A nanobody on the helices and loops of a bacterial N-acetyltransferase

The nanobody in this study covered a surface of a bacterial N-acetyltransferase formed mainly by a helical segment, the loop following it, and a second loop near the C-terminus. All structures and effects on binding were predicted by computation, and none was measured in an experiment.

Target sequence: MAEIQIKKEKSDSPVVYKMSNALWEEIQTRYSFQAPNPYQPKDFAEDWSGVWIAYDGETAVGSIALLPFEGEESELDLMFVSKNHRKQGIAEKLLATVESFATETGYTSIKLRAGEPQPEAIAFYKKMGFEPIPSFGKWKSDLTAVCFEKVLN

Starting nanobody: DVQLVESGGGLVNPGGSLRLSCAASGRTVSENGMGWFRQAPGKEREFVVAILWDGNTADAVSLEGRFTISRDNAKNTVYLQINSLRPEDTAVYYCASKISDNILVIVNKYGIDYWGQGTLVTVSS

Structure prediction before any mutation:
Amino acid sequence: MAEIQIKKEKSDSPVVYKMSNALWEEIQTRYSFQAPNPYQPKDFAEDWSGVWIAYDGETAVGSIALLPFEGEESELDLMFVSKNHRKQGIAEKLLATVESFATETGYTSIKLRAGEPQPEAIAFYKKMGFEPIPSFGKWKSDLTAVCFEKVLN
Amino acid sequence: DVQLVESGGGLVNPGGSLRLSCAASGRTVSENGMGWFRQAPGKEREFVVAILWDGNTADAVSLEGRFTISRDNAKNTVYLQINSLRPEDTAVYYCASKISDNILVIVNKYGIDYWGQGTLVTVSS
Repeated sequence: MAEIQIKKEKSDSPVVYKMSNALWEEIQTRYSFQAPNPYQPKDFAEDWSGVWIAYDGETAVGSIALLPFEGEESELDLMFVSKNHRKQGIAEKLLATVESFATETGYTSIKLRAGEPQPEAIAFYKKMGFEPIPSFGKWKSDLTAVCFEKVLN
Repeated sequence: DVQLVESGGGLVNPGGSLRLSCAASGRTVSENGMGWFRQAPGKEREFVVAILWDGNTADAVSLEGRFTISRDNAKNTVYLQINSLRPEDTAVYYCASKISDNILVIVNKYGIDYWGQGTLVTVSS
């Protein structure tokens, strides 16, 4: 069985679009709507940001991204693992990669919005040491958002 | 501060078409997520269509593309075009507004900031 490898990819690469589209299709199914994918590669183009892809052999099976948020804080985005690869530790590996990058880059924390209703995602972030916080940034007016933060170091 | 006033409801025959209007005041329709929801008798309010700041739209998959949202920024108005009307489309239709460009927020009825009072559409059987 091939081991999972995680690679940082250019935000405008085909594999990042593929994973972003896979996540968007799952979101559309979960909430029963259709709309164009809002992914903007420019949001992740700078050296202090990035998109990472998890590979099973040559097959992309997951993603995670990080971008700056106010001050020295960061925001996690694009967390996705393909349905058939879940419960195999891939999300943990993706998150560990981003936490290492965030620490090395000098970020003081990682914030995220967990989708509602996604109780398995909420349980995952709590397990990984994230603490619930009030909605932040573009989520401040969304009373249904469940937001988390992990302070680094 | 924000008011949304729907109009254009009424009685229509199956297979017909109808255009609803939602005049907004207090906020510019181009600077809000705007949408339409509906509530049939005995059912919960459900998402129909939305339009984002950039003009991109979203629609409920169950409605099979029969419902289209558009907006007229000069009149500060959004429209709902309903085609191929069916008796199950009988409902009160509500205009909705949210200060967000995030589609996940706009499709969620619990995330909506402002509602109109609704306009009734009745499709005869």

Residues are numbered sequentially along each chain, without an antibody numbering scheme. At the outset, the binder's CDR3 residues Ile103, Leu104 and Val107 lay against a patch made of the target's Trp24, Ile27, Tyr31 and Phe33. Other CDR3 residues met the second loop around Trp139 and Ser141. The binder's Asp59 in CDR2 and Val61 in the framework formed backbone hydrogen bonds with the target's Gln34 and Ser32, respectively. Each round introduced binder mutations into the best design so far and was compared with it.

The first round made p.Asn102Asp in CDR3, and predicted affinity rose. Asparagine had rested against the target's Trp139. Aspartate kept that contact and also reached Lys138, forming a salt bridge. The two side chains are nearly the same size, so the new negative charge probably accounted for the gain. The mutation was carried forward.

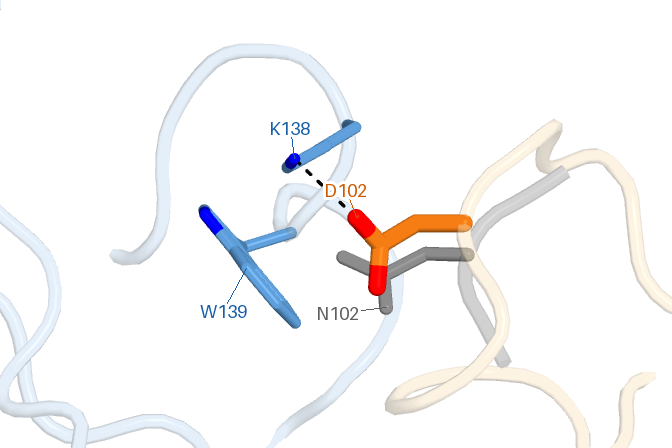
Close-up of p.Asn102Asp, with the old side chain in gray, the new one in orange and the target's Lys138 and Trp139 in blue. In every panel, a dashed line is a polar contact in that particular model; some don't hold up in repeat predictions, and the text doesn't count them.

Round two combined p.Thr57Leu in CDR2 with p.Leu104Lys and p.Val107Gln in CDR3. Predicted affinity was far lower, and the variant could not be placed reliably on the target. Thr57 had only grazed the surface, but Leu104 had contacted the target's Ile27, Tyr31 and Phe33, and Val107 had also met Phe33. Charged and polar groups probably suited this hydrophobic patch poorly, although no single mutation could be blamed.

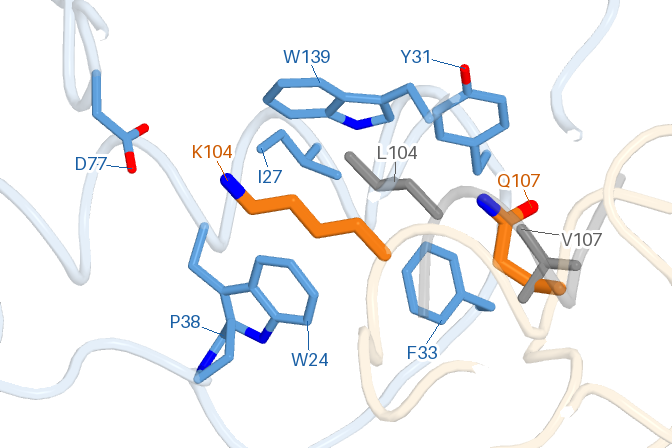
The mutations p.Leu104Lys and p.Val107Gln near the target's Ile27, Tyr31 and Phe33.

In round three, p.Ala58Ser in CDR2 came with p.Lys98Glu and p.Ile103Leu in CDR3, for a large predicted loss. Ala58 had been marginal to the interface, Lys98 had hydrogen-bonded to the backbone of the target's Ser141, and Ile103 had leaned on Trp24 and Phe33. With no dependable model of the complex, charge reversal at 98 and altered branching at 103 both remained possible causes.

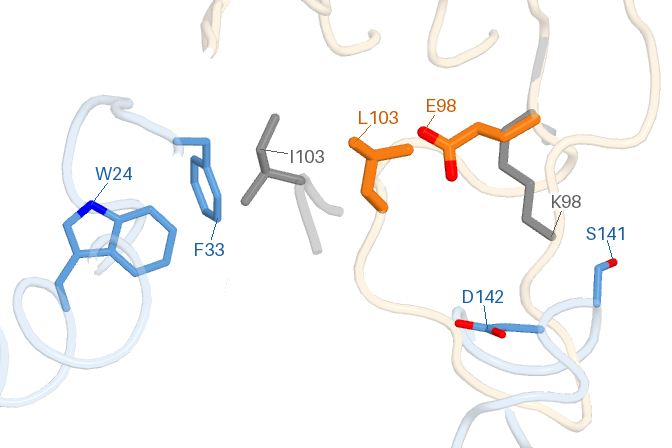
The mutations p.Ile103Leu and p.Lys98Glu, laid onto the earlier design's pose near the target's Trp24, Phe33 and Ser141.

Round four tested p.Ile103Glu alone, which was predicted to weaken binding greatly. No convincing bound arrangement emerged. Isoleucine had sat against the target's Trp24 and Phe33, where a longer side chain ending in a carboxylate would probably lose water without finding a compensating partner.

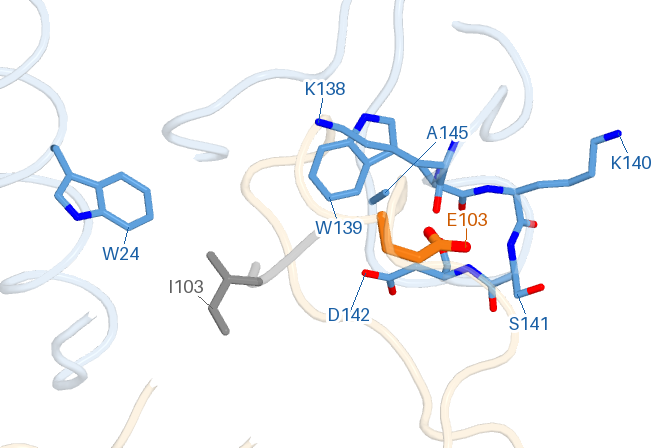
The mutation p.Ile103Glu, laid onto the earlier design's pose, with target residues including Trp24, Lys138 and Trp139.

With p.Lys98Leu in round five, predicted affinity was essentially unchanged. Leucine made no lasting contact with the target, giving up the lysine's packing and hydrogen bond at Ser141. A hydrogen bond from the binder's Asn108 to the target's Thr144 also disappeared. These contacts apparently contributed little on balance, and the mutation was not kept.

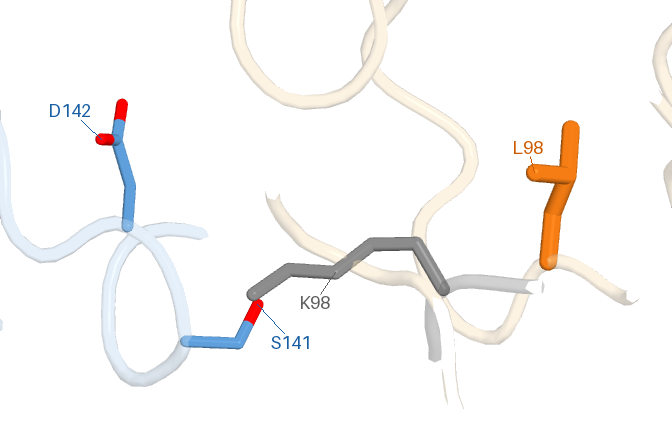
The mutation p.Lys98Leu beside the target's Ser141 and Asp142.

Round six brought together p.Ile99Glu, p.Ile103Thr and p.Tyr110His in CDR3, and the variant was predicted to bind more tightly. Position 99 had no persistent contact before or after. Thr103 retained the contacts with the target's Trp24 and Phe33, perhaps because threonine branches at the beta carbon as isoleucine does, and His110 took over the tyrosine's contact with Thr144.

Nearby, the binder's Val105 gained contact with the target's Lys138, and Asn108 switched its hydrogen bond from the target's Thr144 to Asp142. The binder's Lys98 lost its bond to the Ser141 backbone, and Asp102 moved off Trp139. The loop seemed to have resettled, but the gain could not be assigned to one mutation. All three were carried forward.

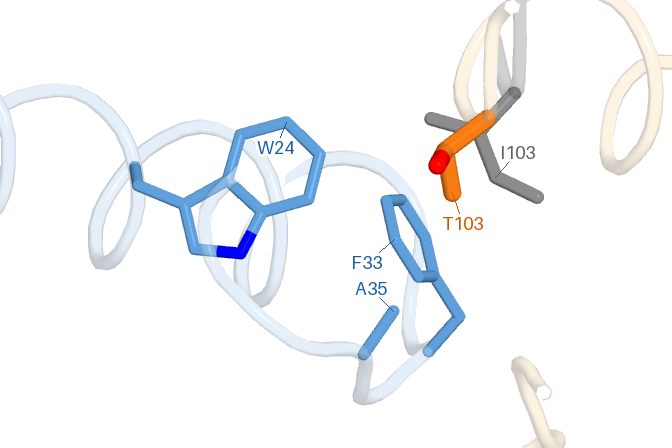
The mutation p.Ile103Thr with the target's Trp24, Phe33 and Ala35.

Round seven introduced p.Ala58Ser, p.Asp59Glu and p.Leu104Pro. Predicted affinity fell sharply, and the binder's placement became uncertain. Ala58 had made only glancing contact, whereas Asp59 had held the target's Gln34 through hydrogen bonds and packing, and Leu104 had been lying against Tyr31 and Trp139. A longer acid might have disturbed the Gln34 contact, or proline might have distorted CDR3.

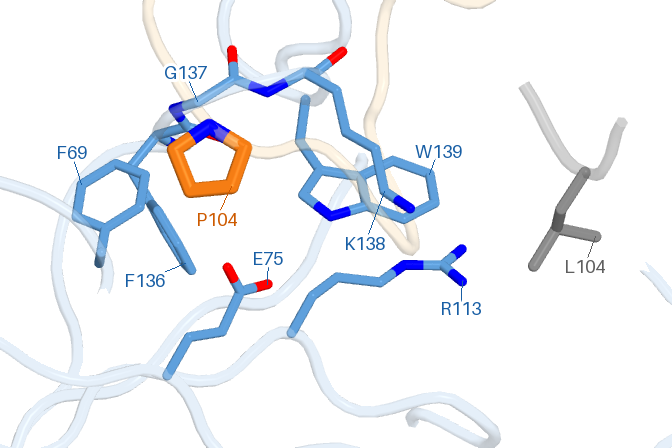
The mutation p.Leu104Pro, laid onto the earlier design's pose, with target residues including Arg113, Lys138 and Trp139.

The CDR2 mutation p.Asn56Lys, in round eight, left predicted affinity about the same. Lysine rested on the target's Pro36 as asparagine had, and its charge found no partner. It was not retained.

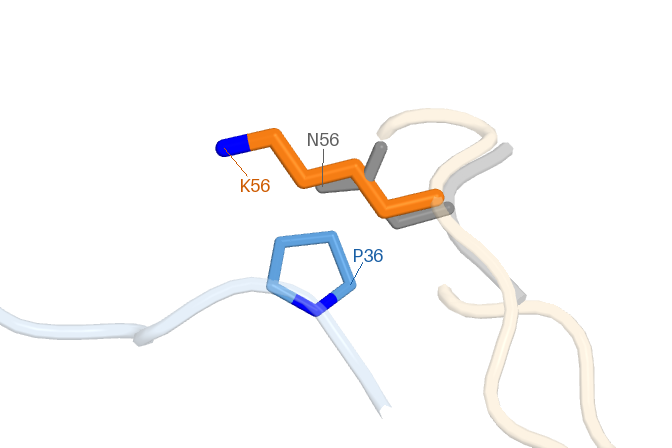
The mutation p.Asn56Lys next to the target's Pro36.

Round nine made p.Ser100Asn in CDR3, with no clear predicted gain or loss. Serine had no regular contact with the target, and the larger asparagine merely brushed Lys138, probably too lightly to matter. Serine stayed.

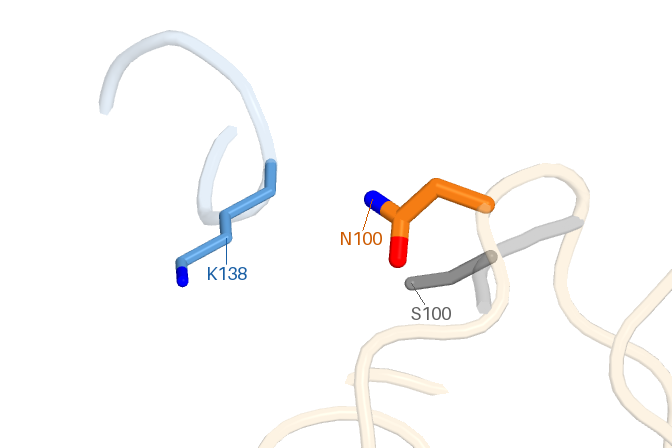
The mutation p.Ser100Asn near the target's Lys138.

Together, p.Asn56Gly, p.Leu104Ile and p.Val107Thr in round ten were predicted to bind much more weakly. No trustworthy complex was obtained. Glycine removed the side chain that had touched the target's Pro36, isoleucine reshaped the one against Tyr31 and Trp139, and threonine brought a hydroxyl to the one against Phe33. The patch may have been sensitive to shape as well as polarity, but these effects were not separated.

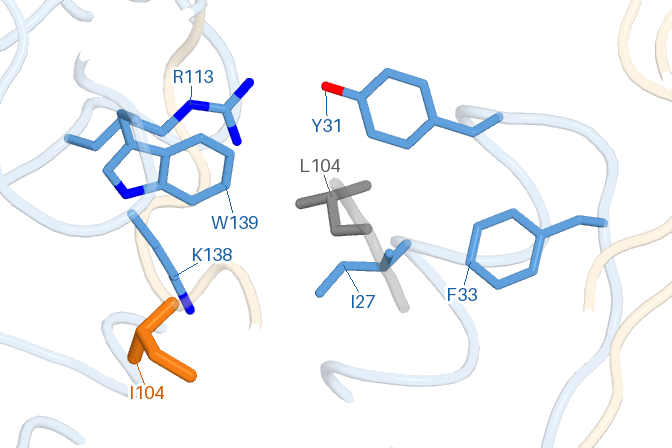
The mutation p.Leu104Ile, laid onto the earlier design's pose near the target's Tyr31, Phe33 and Trp139.

In round eleven, p.Asn32Leu in CDR1 made little difference to predicted affinity. Neither side chain consistently reached the target, so the added hydrophobic surface had nothing there to cover. The best design so far was unchanged.

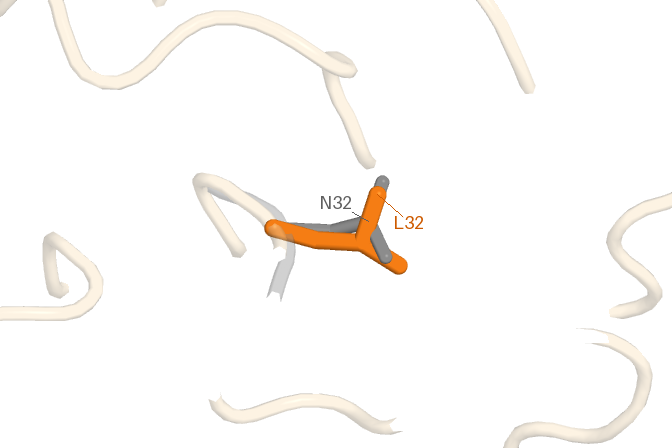
The mutation p.Asn32Leu, with no target residue close enough to be drawn.

Round twelve tried p.Lys98Thr, and predicted affinity was higher. In the best design so far, lysine had a hydrogen bond to the target's Ser141, and threonine made one too, so the contacts alone did not explain the gain. A short side chain might have provided that bond at less cost in flexibility, an option unavailable to the leucine tried earlier. Thr98 was carried forward.

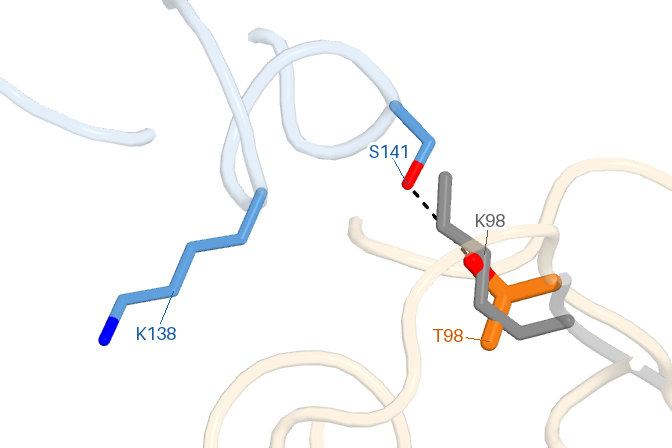
The mutation p.Lys98Thr with the target's Lys138 and Ser141.

Round thirteen returned to p.Ser100Asn on this new background, and predicted affinity again held level. Serine had been just within reach of the target's Lys138, whereas asparagine lay against it and hydrogen-bonded to its backbone. The bond may simply have replaced one with water. The mutation was set aside.

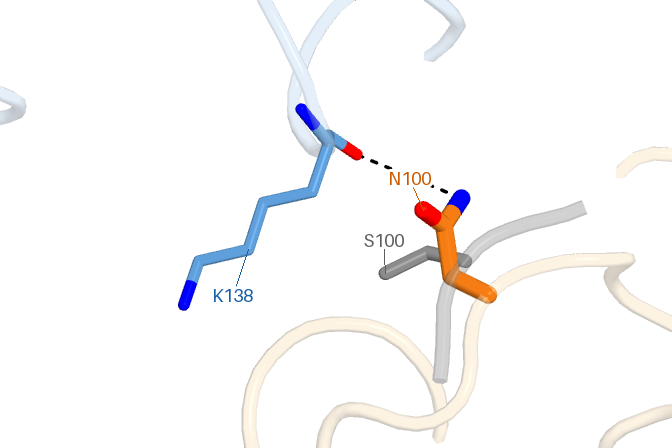
The mutation p.Ser100Asn alongside the target's Lys138.

The combination of p.Thr98Leu, p.Thr103Asn and p.Leu104Thr in round fourteen produced a large predicted loss, with no credible binding geometry. Leucine could not reproduce the side-chain hydrogen bond to the target's Ser141, and asparagine put an amide where Thr103 had met Trp24 and Phe33. Threonine shortened the side chain at 104, which by then spanned the target's Ile27, Tyr31, Phe33 and Trp139. Since leucine had been tolerated at 98 earlier, the other two mutations were the likelier causes.

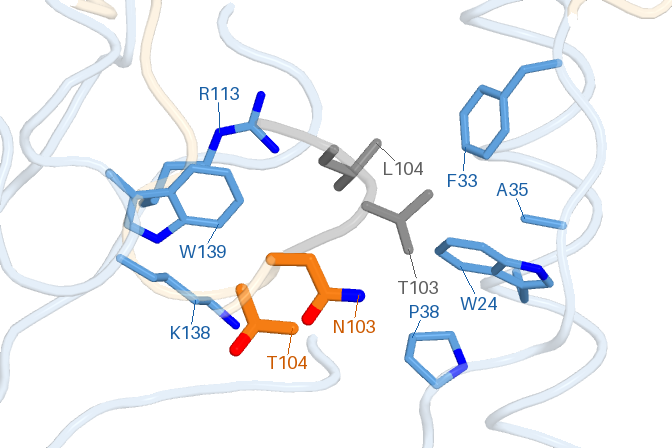
The mutations p.Leu104Thr and p.Thr103Asn, laid onto the earlier design's pose near the target's Trp24, Phe33 and Trp139.

Round fifteen made p.Ile106Ala in CDR3, and predicted affinity dropped steeply. The variant had no well-defined position on the target, although Ile106 had made no sustained contact with it. Lost contacts therefore offered no explanation. The isoleucine may instead have supported the loop shape that presented its neighbors to the target.

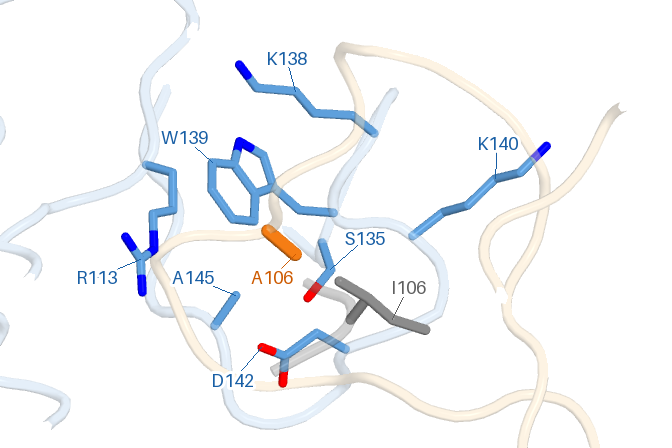
The mutation p.Ile106Ala, laid onto the earlier design's pose, with target residues including Lys138, Trp139 and Asp142.

In round sixteen, p.Asn32Leu, p.Asn56Thr and p.Val107Ile were together predicted to strengthen binding. Leu32 remained clear of the target, Thr56 gave up the contact with Pro36, and the binder's Gly111 lost a backbone hydrogen bond to the target's Ser141. Ile107 kept the valine's contact with Phe33 and extended to Tyr31. Fuller coverage of the aromatic patch was a plausible source of the gain, though p.Val107Ile was never tested alone. All three mutations were kept.

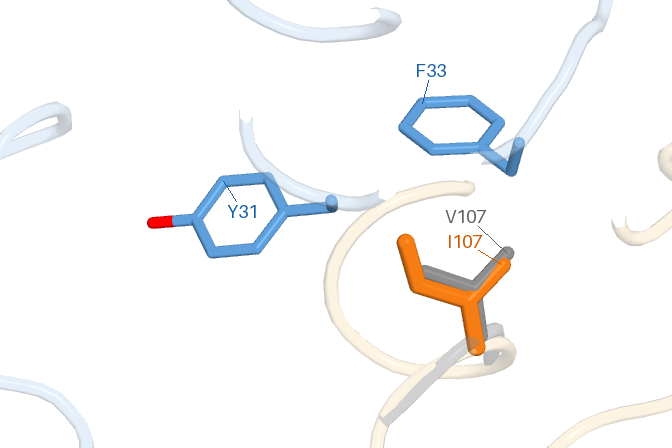
The mutation p.Val107Ile against the target's Tyr31 and Phe33.

This variant was the best design overall, with a confidently modelled interface and a predicted affinity far higher than at the start. It carried p.Asn32Leu, p.Asn56Thr, p.Lys98Thr, p.Ile99Glu, p.Asn102Asp, p.Ile103Thr, p.Val107Ile and p.Tyr110His.

Final nanobody: DVQLVESGGGLVNPGGSLRLSCAASGRTVSELGMGWFRQAPGKEREFVVAILWDGTTADAVSLEGRFTISRDNAKNTVYLQINSLRPEDTAVYYCASTESDDTLVIINKHGIDYWGQGTLVTVSS

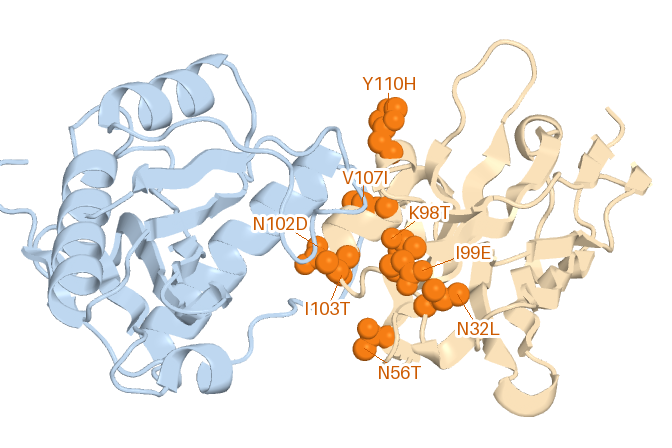
The whole final complex, with the target in pale blue, the binder in pale orange and the side chains that differ from the start as orange spheres.

The predictions favored a binder that covered the target's aromatic patch with closely fitting side chains: a beta-branched threonine or isoleucine at 103 against Trp24 and Phe33, leucine at 104 between Tyr31, Phe33 and Trp139, and a branched hydrocarbon such as isoleucine at 107. Around that core, they favored aspartate at 102 to pair with the target's Lys138 and threonine at 98 to hydrogen-bond with Ser141. The binder's Asp59 and Val61 maintained their backbone pairing with the target's Gln34 and Ser32, while its positions 32, 56 and 100 tolerated the single mutations tried.

The predictions argued against glutamate at 103 and against trimming Ile106 to alanine. Every variant that replaced Leu104 or made position 107 polar also showed a large predicted loss, so those changes appeared best avoided, although each was tested only alongside other mutations.